User: What chemical problem does this site on the Campylobacter RelE/ParE family toxin pose for a nanobody?

Expert: It mixes a strand, a loop and helices, with hydrophobic side chains lying among acids and lysines. A binder has to cover the greasy parts while giving nearby charges and backbone groups suitable partners. All structures and binding effects discussed here are computed, and none is measured.

User: The target sequence is: MNYEIIIDTKPNSFLKKLAKTTPKDFNKIDGFLKRLESIQEPLKLPNCTKLVAFSDNRYRWRLGNHRIIAIIAKNQIQIIHIAKRDEKTYG

The starting nanobody is: EVQLVESGGGLVQPGGSLRLSCVGSGRTDSIISTGWYRQAPGQEPEFLARITQISSTKYADSVKGRFTISRDLAKSTVYLQMDYLKPEDTAVYYCNAKLLRSPPDAWGQGTQVTVSS

Predicted structure:
């Protein structure tokens, strides 16, 4: 089963900035998001963790210097946050 | 909100090529996918191609292998490369953006493509 990837406004803006300022990091994240869309079990990847403190089916993937946070519903992975791992806040 | 402007249309001979551009402005961070449609006089609009935020693409069977959709994130621009053009490709070409939680879709004003000897 394949998931549709939807990117919220904030992470989309982050990616647009990253594409201009740090293209290598952008390419790594962009490639990973394409991979999430193409594989059958993206939630079972070794770099994936369910964030059990949240009740909204929230998951995190660690990718290089970044983390990617999404909410999973039916056939969708909704990316709600992308940030460097050393940043203290995310939504 | 979101504005789309198409360009790159014109007159071309059969077998020729054109590249259409769709430039977005305004709240472009709300766009979740961008597509191309065309409409010839007296006909219903026809879906051609669509590209998502992660560059996943879909094509109508009628244009597979001849048309290629792509995007340039830095320029907020989506392209439609049209190769091996035929007289039946003559139409007004429109770009469309689907928006995150925000119907209705955004549409451009269209650009005329004419394929004729």
């Amino acid at each position: 089963m394949n998931y549709e990837i939807i990117i919220d406004t904030k992470p989309n803006s982050f990616l647009k900035k990253l594409a201009k300022t740090t293209p290598k990091d952008f390419n790594k994240i962009d490639g990973f998001l394409k991979r999430l869309e193409s594989i059958q079990e993206p939630l079972k990847l070794p770099n994936c963790t369910k964030l059990v403190a949240f009740s909204d089916n929230r998951y995190r993937w660690r990718l290089g210097n970044h983390r990617i946070i999404a909410i999973i519903a039916k056939n969708q992975i909704q990316i709600i946050h992308i940030a460097k791992r050393d940043e203290k806040t995310y939504g | 909100e979101v504005q789309l402007v198409e360009s790159g249309g014109g007159l071309v001979q059969p077998g020729g090529s054109l590249r259409l551009s769709c430039v977005g402005s305004g709240r472009t961070d709300s766009i979740i996918s961008t597509g191309w449609y065309r409409q010839a006089p007296g006909q219903e609009p026809e879906f051609l191609a669509r590209i998502t935020q992660i560059s996943s693409t879909k094509y109508a069977d009628s244009v597979k292998g001849r048309f290629t959709i792509s995007r340039d994130l830095a320029k907020s621009t989506v392209y439609l490369q049209m190769d091996y053009l035929k007289p039946e490709d003559t139409a007004v070409y429109y770009c469309n953006a689907k928006l995150l939680r925000s119907p209705p879709d955004a549409w451009g004003q269209g650009t005329q493509v004419t394929v004729s000897s």

Numbering each chain sequentially, where do they meet?

Expert: The binder's CDR1 (T28, D29, I32) meets target I6, T9, N12, S13 and K16. In CDR2, Q53, I54 and S56 reach target I5, I7, L33, K34 and E37. CDR3's L100 rests on target D8, and framework L73 on target K16 and F26. Every mutation is in the binder, and each mutant is compared with the working design, the best so far.

User: What about D29E+S55G? D29 packs on target T9 and hydrogen-bonds to N12 and S13, while S55 in CDR2 grazes target K34.

Expert: Predicted affinity decreases. E29 keeps its T9 and N12 contacts but only packs against S13, and binder R71 ends up near target K34. The lost hydrogen bond and the neighboring positive charges may both cost something.

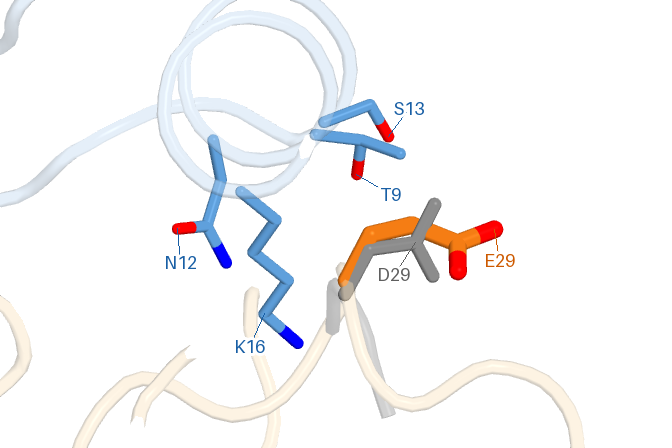
D29E beside target T9, N12, S13 and K16, with the old side chain gray, the new one orange and target residues blue. Dashes in these pictures mark polar contacts in a single prediction; the text goes by what most predictions agree on, which may be fewer bonds.

User: And S56G+L100F? S56 hydrogen-bonds to target E37, and L100 lies against target D8.

Expert: The predicted effect is strongly negative, with no reliable binding pose. Glycine has no hydroxyl to offer E37, and phenylalanine may be too bulky, but either could be responsible.

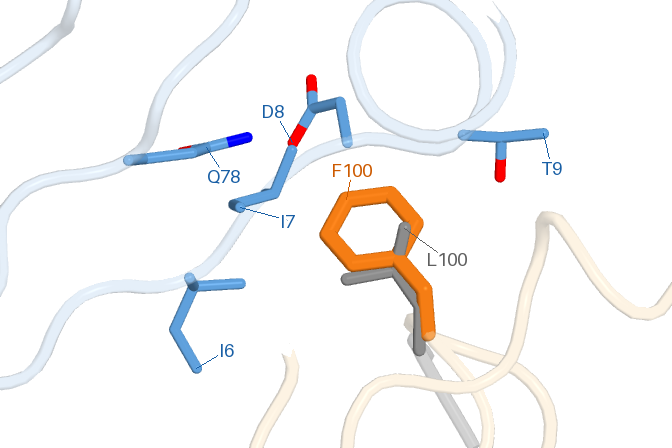
L100F with target I6, I7, D8, T9 and Q78.

User: What does S56T+L100I do to those same contacts?

Expert: Predicted affinity increases, and this becomes the working design. T56 keeps the hydrogen bond to target E37 and also packs against it, while I100 touches target I6 as well as D8. Both side chains branch close to the backbone, which plausibly gives a snugger fit.

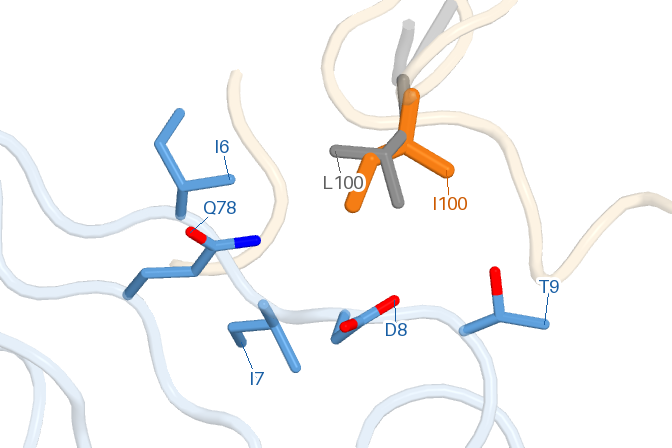
L100I among target I6, I7, D8, T9 and Q78.

User: How about D29S+R101K? D29 now contacts target T9 and N12, and R101 in CDR3 forms a salt bridge with target D8.

Expert: The pair is predicted to be harmless, with no real gain, so the working design stands. S29 retains the backbone hydrogen bond to N12 and packs on target S13 instead of T9. K101 finds no steady partner, suggesting that the salt bridge is dispensable here, unless serine compensates.

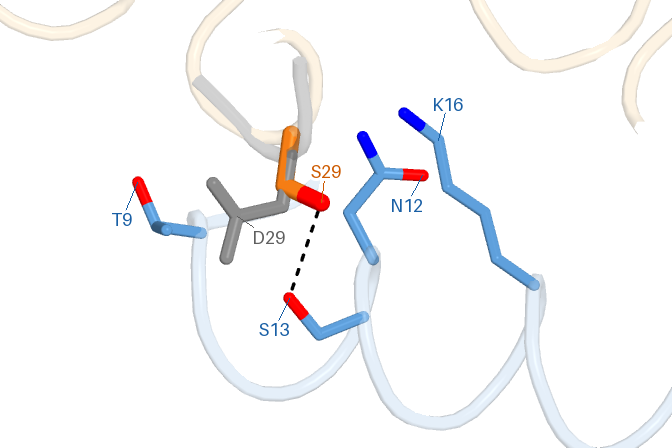
D29S near target T9, N12, S13 and K16.

User: What of I54P+R101K? Besides R101's bridge to target D8, this changes I54, which packs on target I5, L33, K34 and E37.

Expert: Predicted affinity decreases sharply, and no dependable pose emerges. Since R101K is tolerated alongside D29S, proline is the likelier cause: it would cover less of that largely hydrophobic patch and constrain the loop.

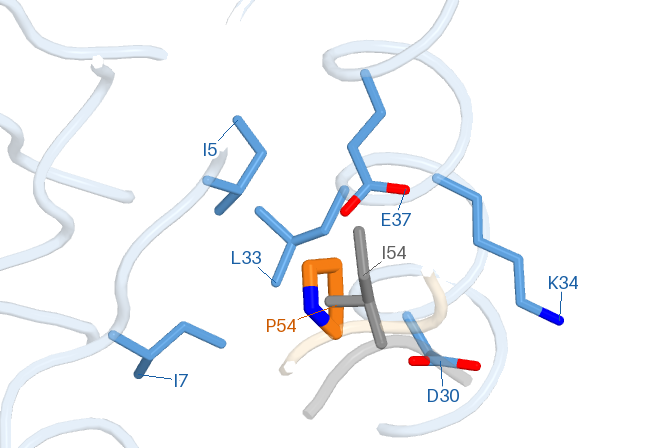
I54P facing target I5, I7, D30, L33, K34 and E37.

User: And T56N+R101V, where the old residues engage target E37 and D8, respectively?

Expert: This is predicted to be very harmful, leaving the pose uncertain. Valine cannot form a salt bridge, and asparagine may present its hydrogen-bond donor at the wrong distance for E37.

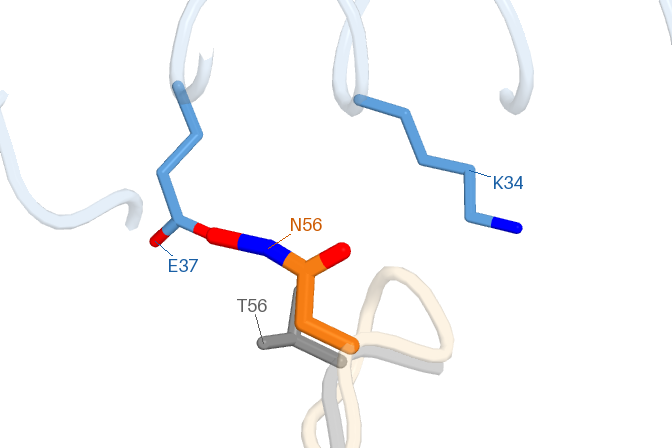
T56N beside target K34 and E37.

User: What happens with I32Y+Q53F? I32 packs on target I6, and Q53 lies against target I7 and hydrogen-bonds to its backbone.

Expert: The predicted effect is heavily negative, and the binder cannot be placed with confidence. Two aromatic rings may crowd the strand, and phenylalanine cannot replace glutamine's hydrogen bond.

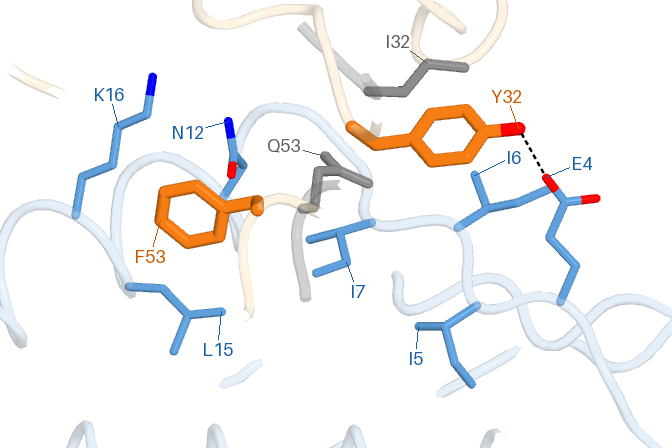
Q53F and I32Y with target E4, I5, I6, I7, N12, L15 and K16.

User: How does D29E+Q53I fare? D29 contacts target T9 and N12, and Q53 holds target I7.

Expert: Predicted affinity decreases greatly, without a trustworthy pose. D29E keeps a pose when paired with S55G, so suspicion falls on isoleucine, which could leave the I7 backbone without a polar partner.

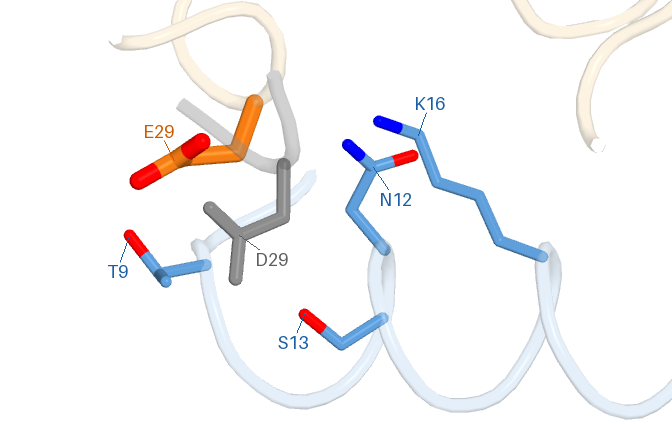
D29E against target T9, N12, S13 and K16.

User: And T28D+D29E? T28 hydrogen-bonds to target K16, including through backbone, while D29 meets target T9 and N12.

Expert: The predicted effect is positive, so both mutations enter the working design. D28 forms a salt bridge with K16, and E29 preserves the T9 and N12 contacts. Framework L73 and A74 gain packing on target L15 and A19, though T56 loses its packing on target E37. Pairing an acid with the lysine is the likeliest benefit, but it is not tested alone.

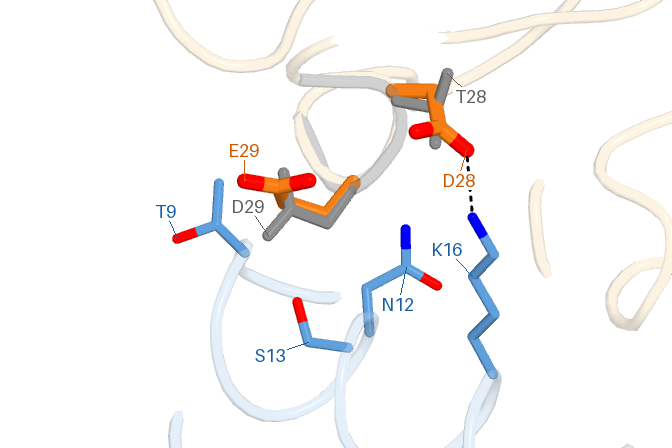
D29E and T28D with target T9, N12, S13 and K16.

User: What about E29D+I100R? E29 contacts target T9 and N12, and I100 currently packs on target D8.

Expert: The combination is predicted to be very harmful. R100 makes a salt bridge with D8 and a hydrogen bond to the target I7 backbone, but binder R101 loses its own bridge. D29 keeps only T9, and the binder's D28 and A74 lose target K16 and A19. Arginine may be winning local contacts by shifting the whole binder.

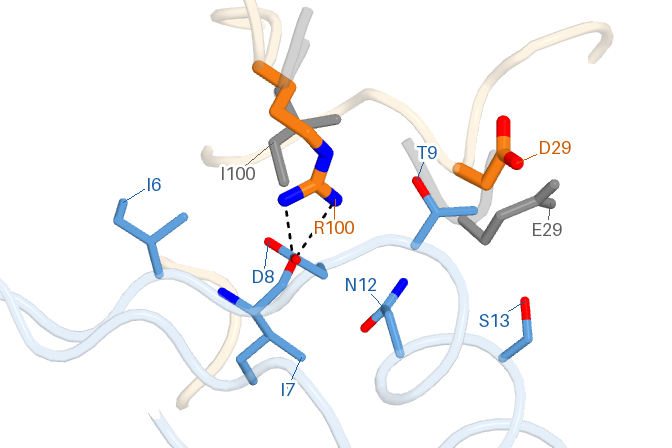
I100R and E29D with target I6, I7, D8, T9, N12 and S13.

User: And I100W+R101K, replacing two residues that contact target D8?

Expert: Predicted affinity decreases substantially. W100 packs on target I6, D8 and Q78 and hydrogen-bonds to D8, while K101 has no stable contact. The contacts do not readily explain a loss this large, though accommodating the big ring may carry a cost.

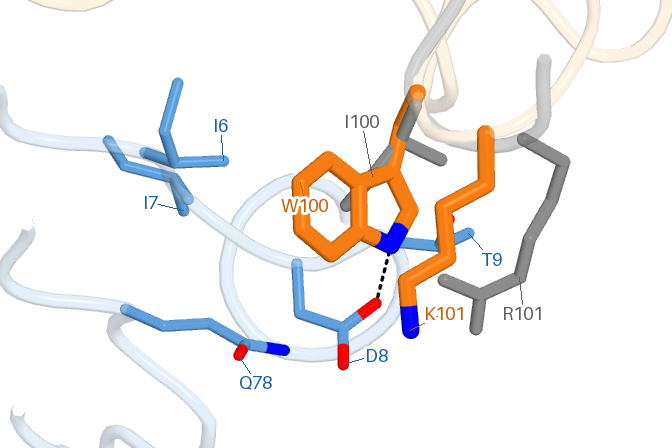
I100W and R101K near target I6, I7, D8, T9 and Q78.

User: What does D28N+I100Y do? D28 pairs with target K16, and I100 rests on target D8.

Expert: Its predicted effect is strongly negative, and no convincing pose is found. Asparagine removes the charge facing K16, and tyrosine may be too large for position 100.

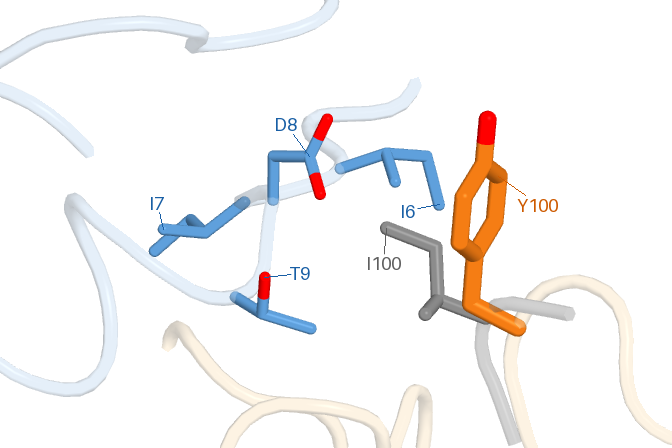
I100Y, laid onto the working design's pose, with target I6, I7, D8 and T9.

User: How about I31M+T56G? I31 in CDR1 only brushes target N12, while T56 hydrogen-bonds to target E37.

Expert: Predicted affinity decreases steeply, with the pose unresolved. As with S56G, the hydroxyl disappears and the loop probably loosens, although methionine could contribute too.

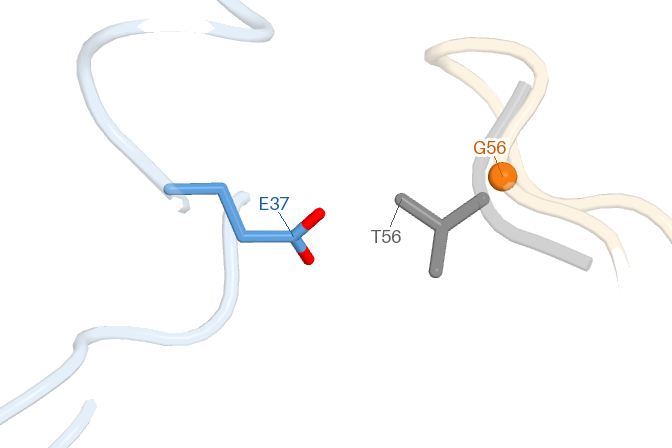
T56G opposite target E37.

User: And E29D+S30R? E29 contacts target T9 and N12, and S30 in CDR1 hardly reaches T9.

Expert: These are predicted to be helpful and are carried into the working design. D29 keeps both contacts, and R30 now packs on T9. Arginine's long side chain probably supplies surface that serine lacks, with no salt bridge evident.

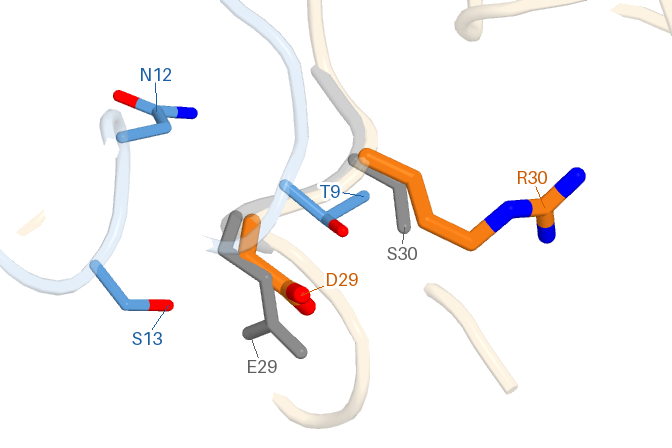
E29D and S30R beside target T9, N12 and S13.

User: What of D29T+I32L? D29 meets target T9 and N12, and I32 sits on target I6.

Expert: The predicted effect is severely negative, and no pose is reliable. Branching moves in both places: threonine adds it near the backbone, and leucine shifts it outward. Either might disturb the fit of CDR1.

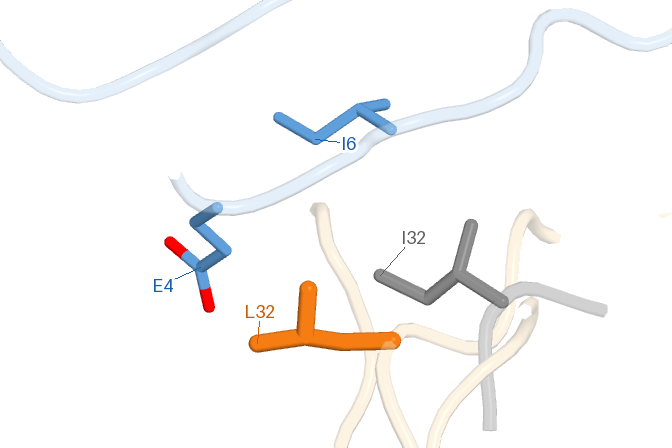
I32L near target E4 and I6.

User: And D29N+S55L, with D29 on target T9 and N12 and S55 just skimming target K34?

Expert: Predicted affinity decreases markedly, and the binder has no well-defined placement. Losing the charge at 29 is an incomplete explanation, since serine is tolerated there in an earlier design. Leucine may not fit the CDR2 turn.

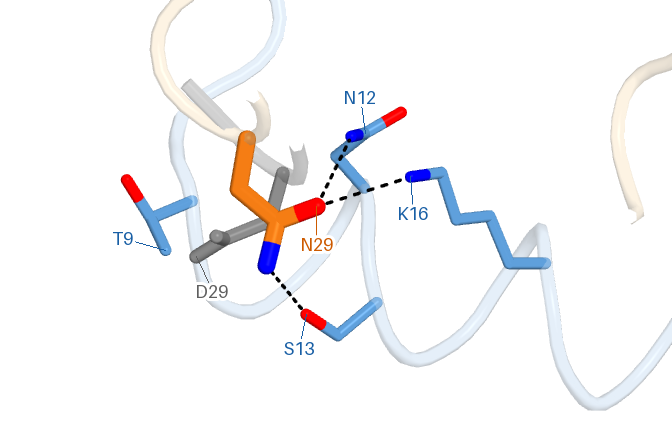
D29N with target T9, N12, S13 and K16.

User: What happens with R30S+T56S? R30 packs on target T9, and T56 hydrogen-bonds to target E37.

Expert: This is predicted to be harmful. S56 keeps the hydrogen bond, but S30 scarcely reaches T9, and binder D29 loses its packing there too. That suggests arginine helps seat CDR1, though threonine's missing methyl may also count.

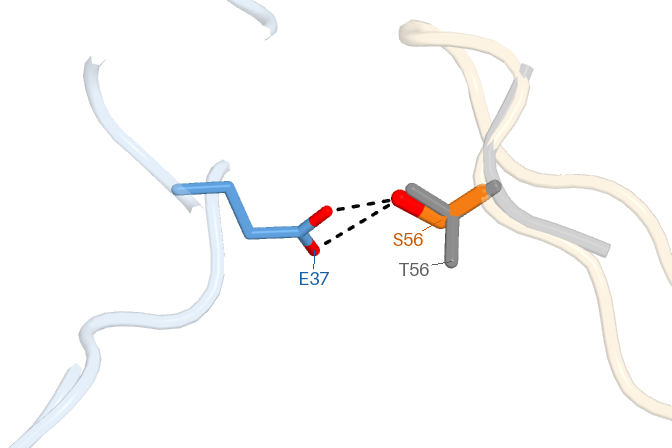
T56S beside target E37.

User: How about D28G+I54W? D28 bridges to target K16, and I54 covers target I5, L33, K34 and E37.

Expert: Predicted affinity decreases by a wide margin, and no credible pose remains. Glycine gives up the charge pair, while tryptophan may overfill the space between strand and helix.

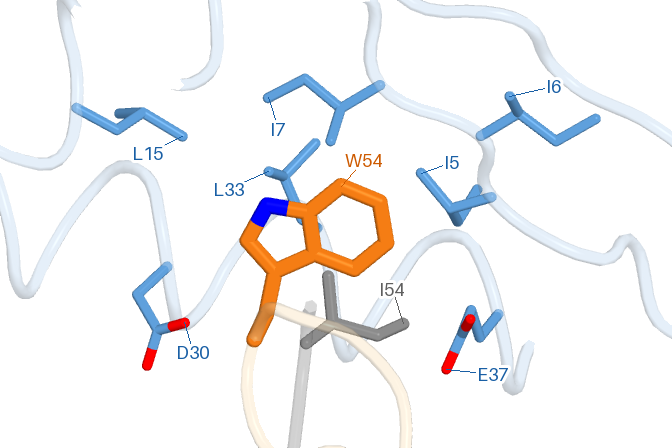
I54W amid target I5, I6, I7, L15, D30, L33 and E37.

User: And Q53S+T56R? Q53 bonds to the target I7 backbone, and T56 to target E37.

Expert: The pair is predicted to be very harmful, with no settled pose. Serine is probably too short to reach I7. Arginine complements E37 in charge, but may be too long or be repelled by target K34.

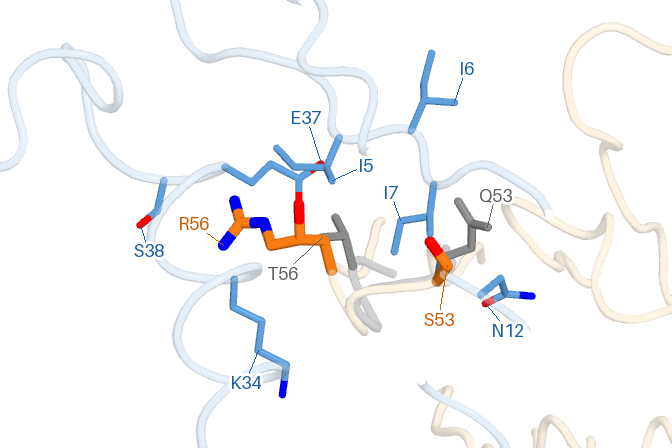
Q53S and T56R with target I5, I6, I7, N12, K34, E37 and S38.

User: Which design comes out best overall?

Expert: The one carrying T28D+S30R+S56T+L100I, with position 29 back to aspartate. Its predicted affinity is far above that of the start, and its modelled interface is confident.

Its sequence is: EVQLVESGGGLVQPGGSLRLSCVGSGRDDRIISTGWYRQAPGQEPEFLARITQISTTKYADSVKGRFTISRDLAKSTVYLQMDYLKPEDTAVYYCNAKLIRSPPDAWGQGTQVTVSS

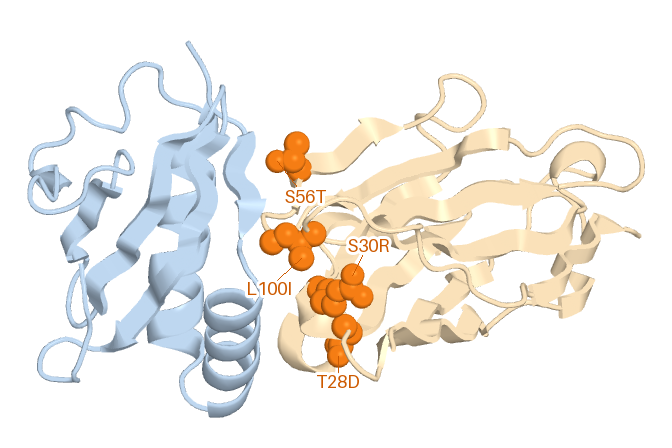
The whole final complex, with the target pale blue, the binder pale orange and side chains that differ from the start as orange spheres.

User: So what does this target want from a binder?

Expert: In CDR1, the predictions favor an acid at 28 for target K16, a long arginine at 30 against target T9, and isoleucine at 32 on target I6. Position 29 is more permissive, since aspartate, glutamate and serine can each support the backbone hydrogen bond to target N12.

In CDR2, they favor glutamine at 53 for the target I7 backbone, isoleucine at 54 on the patch around target I5 and L33, and a small hydroxyl side chain at 56, preferably threonine, for target E37. In CDR3, they favor compact isoleucine at 100 on target I6 and D8, with arginine at 101 bridging to D8, although one mutant tolerates losing that bridge. Framework L73, A74 and S76 add contacts with the helical surface around target K16.

The predictions disfavor aromatics at 32, 53, 54 and 100, arginine at 100, proline at 54, and loss of the hydroxyl at 56. Because mutations come in pairs, each individual preference is an inference. Overall, the models favor close-fitting side chains that preserve the polar contacts, and extra contacts at one position do not ensure higher predicted affinity.